A nanobody modelled against very short patch repair endonuclease

The starting design is a nanobody that lies along a helix and a neighboring strand of its target, the very short patch repair endonuclease of Lactobacillaceae. All structures and binding outcomes here are computed, and none is measured.

Target: MAYEFKTDPRTSKRMSKVHSTEGKDEVIIRKILWKNGIHYRKNYKDLPGKPDIALTKYKVAVFIDGEFWHGYDWENYKKHIESNRDYWIPKIERNMKRDQEVNAKLKEMGWTVLRFWSKQVLKNPEYYAELIMVYTRSDE

Starting design: QLQLVESGGGLVQAGGSLRLSCTASGSADVMGWFRQGPGKEREFVAVIKVSDGATYYVDSVKGRFTISRDNAKNTLYLQMNSLKSEDTAVYYCAAYSGDDRGNTYWGKGTRVTVSS

The two are predicted to dock like this:
Amino acid sequence: MAYEFKTDPRTSKRMSKVHSTEGKDEVIIRKILWKNGIHYRKNYKDLPGKPDIALTKYKVAVFIDGEFWHGYDWENYKKHIESNRDYWIPKIERNMKRDQEVNAKLKEMGWTVLRFWSKQVLKNPEYYAELIMVYTRSDE
Amino acid sequence: QLQLVESGGGLVQAGGSLRLSCTASGSADVMGWFRQGPGKEREFVAVIKVSDGATYYVDSVKGRFTISRDNAKNTLYLQMNSLKSEDTAVYYCAAYSGDDRGNTYWGKGTRVTVSS
Repeated sequence: MAYEFKTDPRTSKRMSKVHSTEGKDEVIIRKILWKNGIHYRKNYKDLPGKPDIALTKYKVAVFIDGEFWHGYDWENYKKHIESNRDYWIPKIERNMKRDQEVNAKLKEMGWTVLRFWSKQVLKNPEYYAELIMVYTRSDE
Repeated sequence: QLQLVESGGGLVQAGGSLRLSCTASGSADVMGWFRQGPGKEREFVAVIKVSDGATYYVDSVKGRFTISRDNAKNTLYLQMNSLKSEDTAVYYCAAYSGDDRGNTYWGKGTRVTVSS
């Protein structure tokens, strides 16, 4: 049963690893930024939400969100959660609410917030890097 | 949700010009053009930030291609001058909308063929 599977130690450990060690999407983006001479901070604690990438010179905060934890296509996905609904639905909805609050706080502080989906970044990393870099350029 | 419709592709001789258009059904924060040539990966061409018009181009098209936008018509343009056979590709419009949870949308593409 998915409920029991989701609550055993092996499942919890995998979920923790995804939370704490997710990096392929971030690494690809950071490498492109580095190649283009763009200075950034990673996991920037000095801002609400601890953005995965922060371009402090340009006040750009970047989050790369895992689809499961942050509610990608939530109205559809919510219907397909078969087990542990009382556990997962409130947890994911709390994350989505916190994301909105973080975005609002950063915007209030004068930051541009770019929030990308992890699988979309992995499919088209050059596109998402270019989106970030648009905010480092002016029409001079 | 956000729909993108490209037009303006066609057959053109090397050295010629084409203007691509992309009409968006809603608002976007960043729009751009990508292309996929025969047997190649999809590659970046140009992007524009809607709020202030800041632009960026891949090196291979600088000085030949110009991205621009008509805010009133919600339409993105790519003026392609001095076309080369290497520019032959399906050109895709792309749009990013932070209001829609950071989704990126793609058009179906418009074909550009540059003959020698």

Numbering is sequential along each chain and follows no antibody scheme. On the target's helix, Tyr127 meets binder Phe34, Ala94, Thr104 and Trp106, while binder Val30, Phe44, Val47, Lys49 and Tyr56 cover the stretch from Glu130 to Arg137. Binder Tyr96, Arg101 and Asn103 reach the strand, and Arg101 also forms salt bridges with target Asp65 and Asp99. Each round mutates the best design so far, called the parent.

Round 1 puts leucine in place of Val30, aspartate in place of Ala54 and tyrosine in place of Asn103, and predicted binding is reduced. In the parent, Val30 rests on target Leu131 and Tyr135, Ala54 grazes the helix end, and Asn103 hydrogen-bonds to target Trp117. The variant cannot be placed reliably, so contacts do not reveal which mutation is responsible.

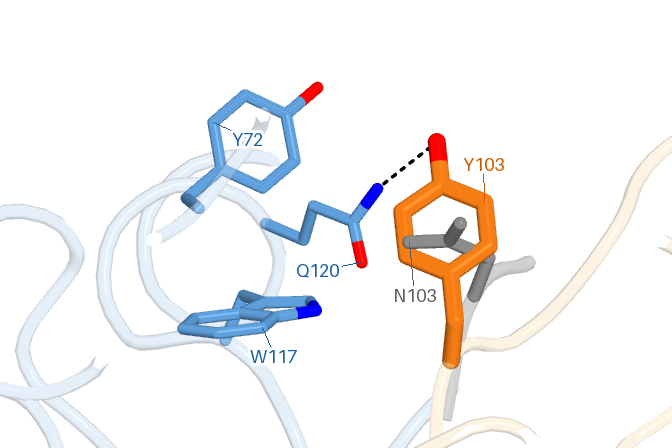
Tyrosine (orange, new) in place of binder Asn103 (gray, old), with target Tyr72, Trp117 and Gln120 in blue. The close-ups each come from a single predicted structure, whose polar contacts are dashed; only those that persist from model to model count as bonds in the text.

Round 2, with valine in place of Tyr96, gives a poorer predicted binder. The tyrosine sits against target Leu114, Phe116 and Leu131 and hydrogen-bonds to the Arg115 backbone. No dependable pose emerges with valine, which is probably too short to span this hydrophobic patch and has no hydroxyl.

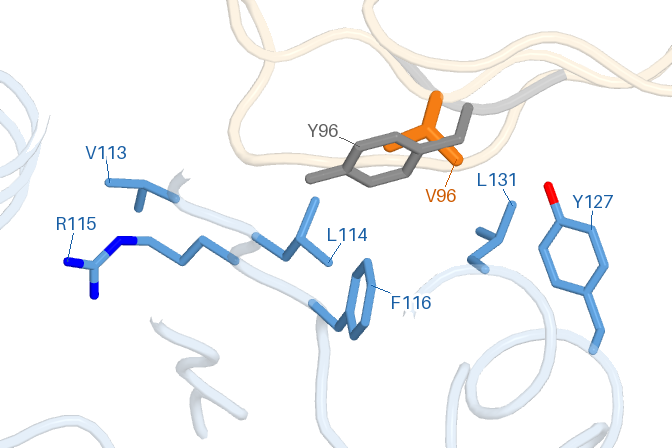
Valine in place of Tyr96, with target Leu114, Arg115, Phe116 and Leu131.

In round 3, asparagine in place of Tyr56 greatly improves predicted binding. Tyrosine only leans on target Glu130 and Arg137, whereas asparagine hydrogen-bonds to both and also contacts Val134. An amide can both donate and accept hydrogen bonds, which plausibly suits a site between opposite charges. This variant becomes the parent.

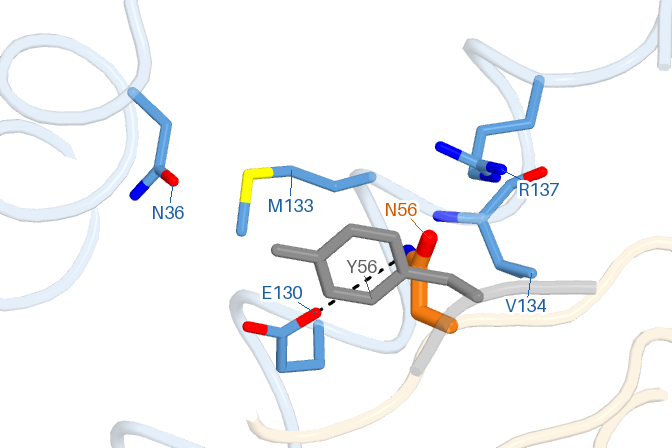
Asparagine in place of Tyr56, with target Glu130, Val134 and Arg137.

Valine in place of Asn56, in round 4, is computed to be strongly unfavorable. Valine still touches target Val134 and Arg137 but loses the hydrogen bonds, suggesting that packing alone is a poor substitute.

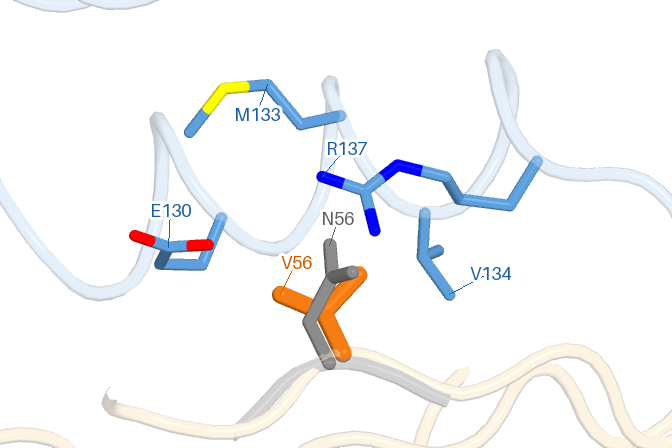
Valine in place of Asn56, with target Glu130, Val134 and Arg137.

Round 5 combines threonine in place of Tyr96, threonine in place of Arg101 and aspartate in place of Asn103, and the variant is expected to be a much weaker binder. The parent's residues hydrogen-bond to target Arg115, His70 and Trp117, and their replacements yield no trustworthy pose. Losing the aromatic ring may contribute, as in round 2, but the effects cannot be separated.

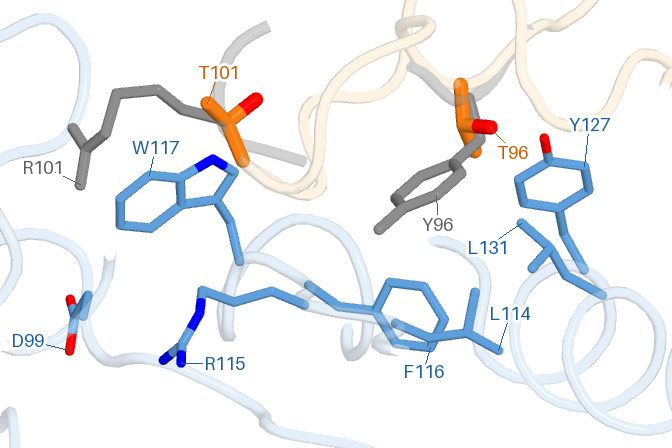
Threonines in place of Tyr96 and Arg101, overlaid on the parent's pose, with target Arg115, Phe116 and Trp117.

With glutamate in place of Asn56 in round 6, predicted binding is sharply reduced. Glutamate forms a salt bridge with target Arg137 but lies close to target Glu130, and the binder shifts. Repulsion between the carboxylates, with the loss of the amide's bonds, probably outweighs the new attraction.

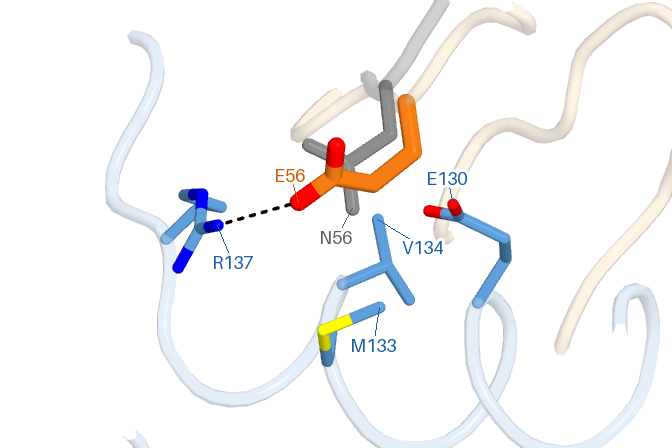
Glutamate in place of Asn56, with target Glu130 and Arg137.

Round 7 puts glutamine in place of Gly98 and gives a better predicted binder, which becomes the parent. Glycine has no consistent contact, and glutamine only brushes target Val113 and Leu114. So light a touch does not clearly explain the gain.

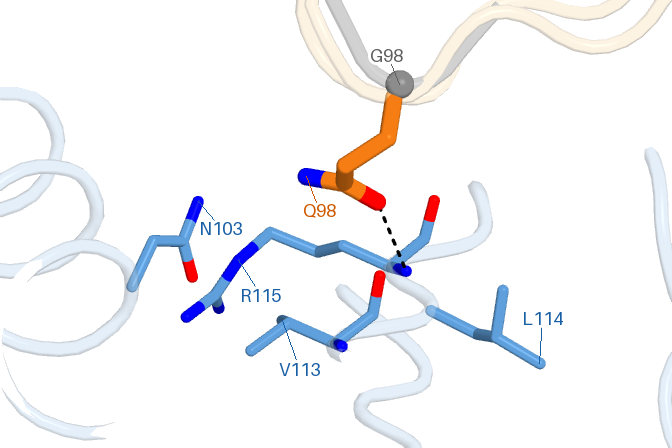
Glutamine in place of Gly98, with target Val113, Leu114 and Arg115.

Round 8 brings proline in place of Lys49, proline in place of Asp52 and tryptophan in place of Tyr96, a set computed to be highly unfavorable. In the parent, Lys49 lies against target Val134 and Tyr135, Asp52 has no lasting contact, and Tyr96 links strand and helix. The variant's placement is uncertain. Prolines could distort the backbone and tryptophan could crowd the tyrosine's site, but neither is tested alone.

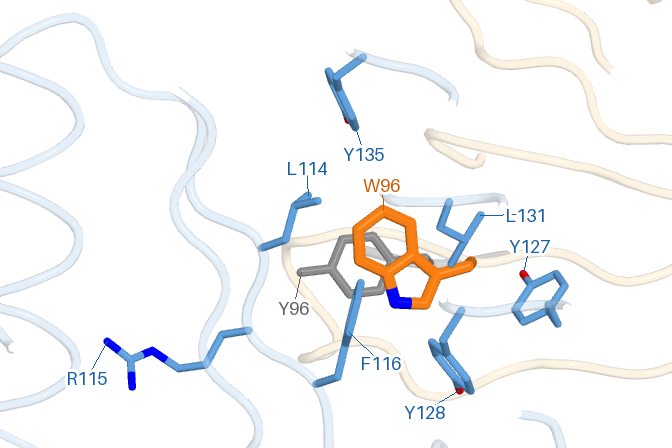
Tryptophan in place of Tyr96, with target Leu114, Phe116 and Leu131.

In round 9, glutamate in place of Lys49, isoleucine in place of Tyr96 and lysine in place of Gly102 make a far poorer predicted binder. Besides replacing two packing residues, this adds a long, charged side chain where glycine skims target Arg115 to Trp117 and Gln120. Without a reliable pose, the cause remains unresolved.

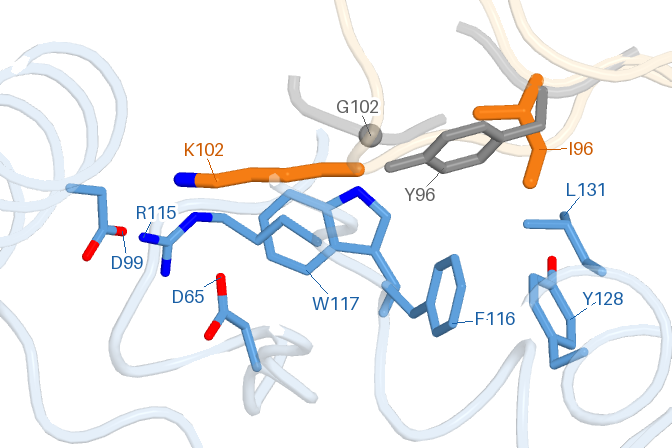
Lysine in place of Gly102 and isoleucine in place of Tyr96, overlaid on the parent's pose, with target Arg115, Trp117 and Leu131.

Tyrosine in place of Asn103, alone in round 10, leaves predicted binding about the same. Packing against target Trp117 replaces a hydrogen bond to it. Elsewhere, binder Thr104 gains packing with target Tyr128, while binder Arg101 loses its bond to the target's Gly71 backbone. These exchanges appear to cancel, and the parent is kept.

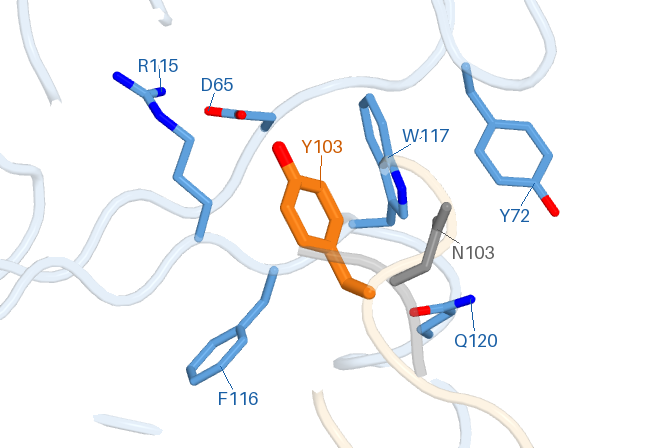
Tyrosine in place of binder Asn103, with target Arg115, Phe116 and Trp117.

Round 11 has alanine in place of Thr55, isoleucine in place of Gly102 and tyrosine in place of Asn103, and is computed to be roughly neutral. Position 55 keeps its hydrogen bond to target Arg137, which uses the binder's backbone. Isoleucine only grazes target Trp117 and Gln120, and tyrosine again trades a hydrogen bond for packing along the strand. The parent stays.

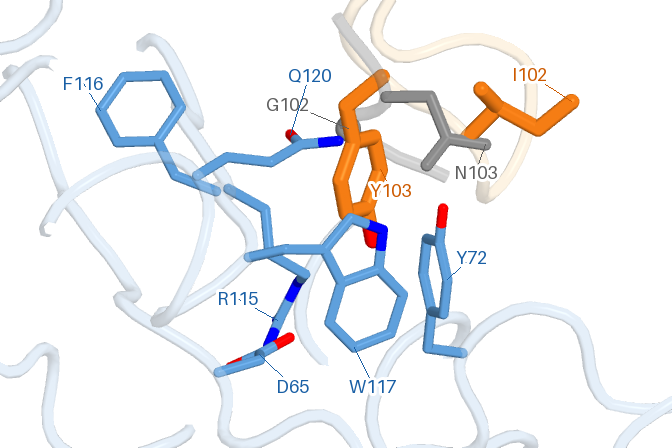
Tyrosine in place of binder Asn103 and isoleucine in place of Gly102, with target Trp117 and Gln120.

In round 12, with only alanine in place of Thr55, predicted binding is essentially unchanged and the parent is retained. Here the backbone bond gives way to faint contact with target Val134 and Arg137, so neither that bond nor the threonine side chain seems critical.

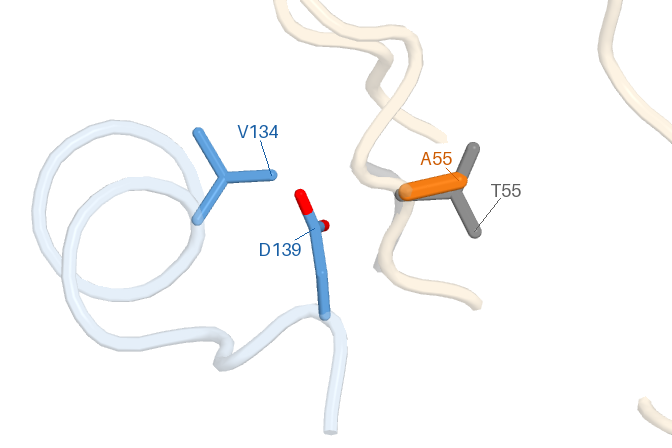
Alanine in place of Thr55, with target Val134 and Asp139.

Round 13, with isoleucine in place of Gly102, gives a comparable predicted binder that is not carried forward. Unlike glycine, isoleucine rests on target Tyr72 and bonds through its backbone to Trp117. Binder Thr104 gains contacts and binder Asn103 switches from target Trp117 to the Arg115 backbone. Bonds to the target backbone at Glu130 and Gly71 are lost, however, which may offset the gains.

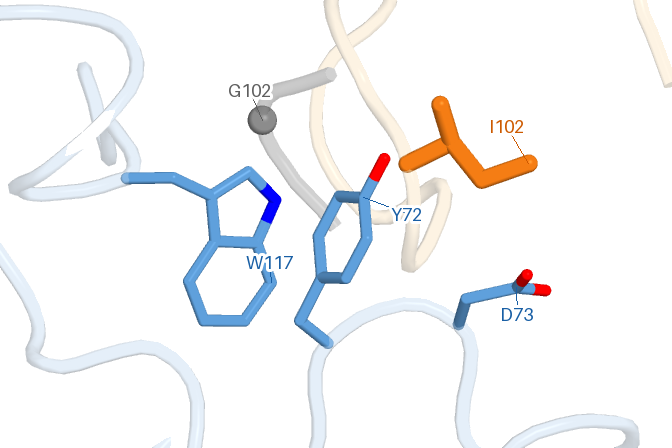
Isoleucine in place of Gly102, with the parent overlaid on the new pose beside target Tyr72, Asp73 and Trp117.

Isoleucine in place of Tyr96, in round 14, is expected to give a much weaker binder. No credible pose remains once the ring and its bond to target Arg115 are gone. As with valine, hydrophobicity seems insufficient without tyrosine's reach and hydroxyl.

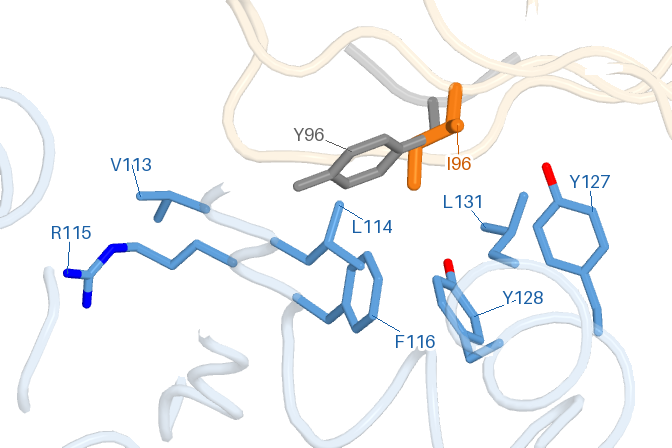
Isoleucine in place of Tyr96, with target Leu114, Arg115, Phe116 and Leu131.

Round 15 joins alanine in place of Thr55, asparagine in place of Arg101 and isoleucine in place of Gly102, and predicted binding is improved. Arginine bonds to the target backbone at His70 and Gly71 and lies against Met96 and Trp117. The shorter asparagine instead bonds to the backbone of Gly71, Asp73 and Trp74. Ile102 settles against target Tyr72 and Asp73 and adds a backbone bond to Trp117, while Ala55 keeps the bond to Arg137. Binder Asn103 again switches to target Arg115, Thr104 gains a bond to target Gln120, and Val47 leaves target Val134. The alanine and isoleucine are each neutral alone, which points toward asparagine, but it is never tested singly and may depend on them. All three mutations are kept.

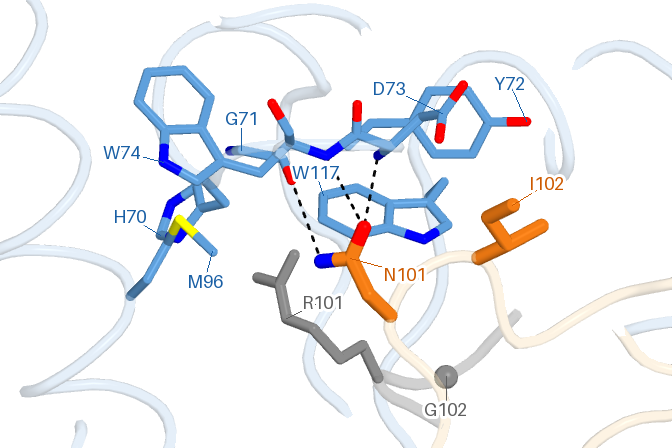
Asparagine in place of Arg101 and isoleucine in place of Gly102, with target His70 to Trp74 and Trp117.

The best design overall carries Ala55, Asn56, Gln98, Asn101 and Ile102, and is expected to be a far stronger binder than the start. In its confidently modelled interface, Gln98 now rests on target Val113 and bonds to the Arg115 backbone, and binder Asp99 forms a salt bridge with target Lys107.

Final design: QLQLVESGGGLVQAGGSLRLSCTASGSADVMGWFRQGPGKEREFVAVIKVSDGAANYVDSVKGRFTISRDNAKNTLYLQMNSLKSEDTAVYYCAAYSQDDNINTYWGKGTRVTVSS

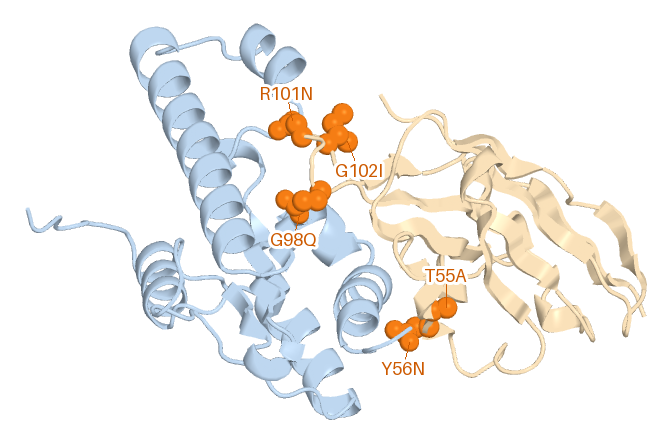
The final complex, with the target pale blue, the binder pale orange and side chains that differ from the start as orange spheres.

Against this target, the predictions favor tyrosine at binder position 96, spanning the hydrophobic patch between strand and helix, and a small neutral amide at 56, between target Glu130 and Arg137. They also favor glutamine at 98 and, in combination, asparagine at 101 and isoleucine at 102 against the target's loop around Tyr72. Binder Val30, Phe34, Phe44, Val47 and Lys49 cover the helix, though none is probed alone. Position 55 tolerates threonine or alanine, and 103 asparagine or tyrosine. The predictions argue against branched aliphatic residues at 96, and against an aromatic, purely hydrophobic or negatively charged side chain at 56.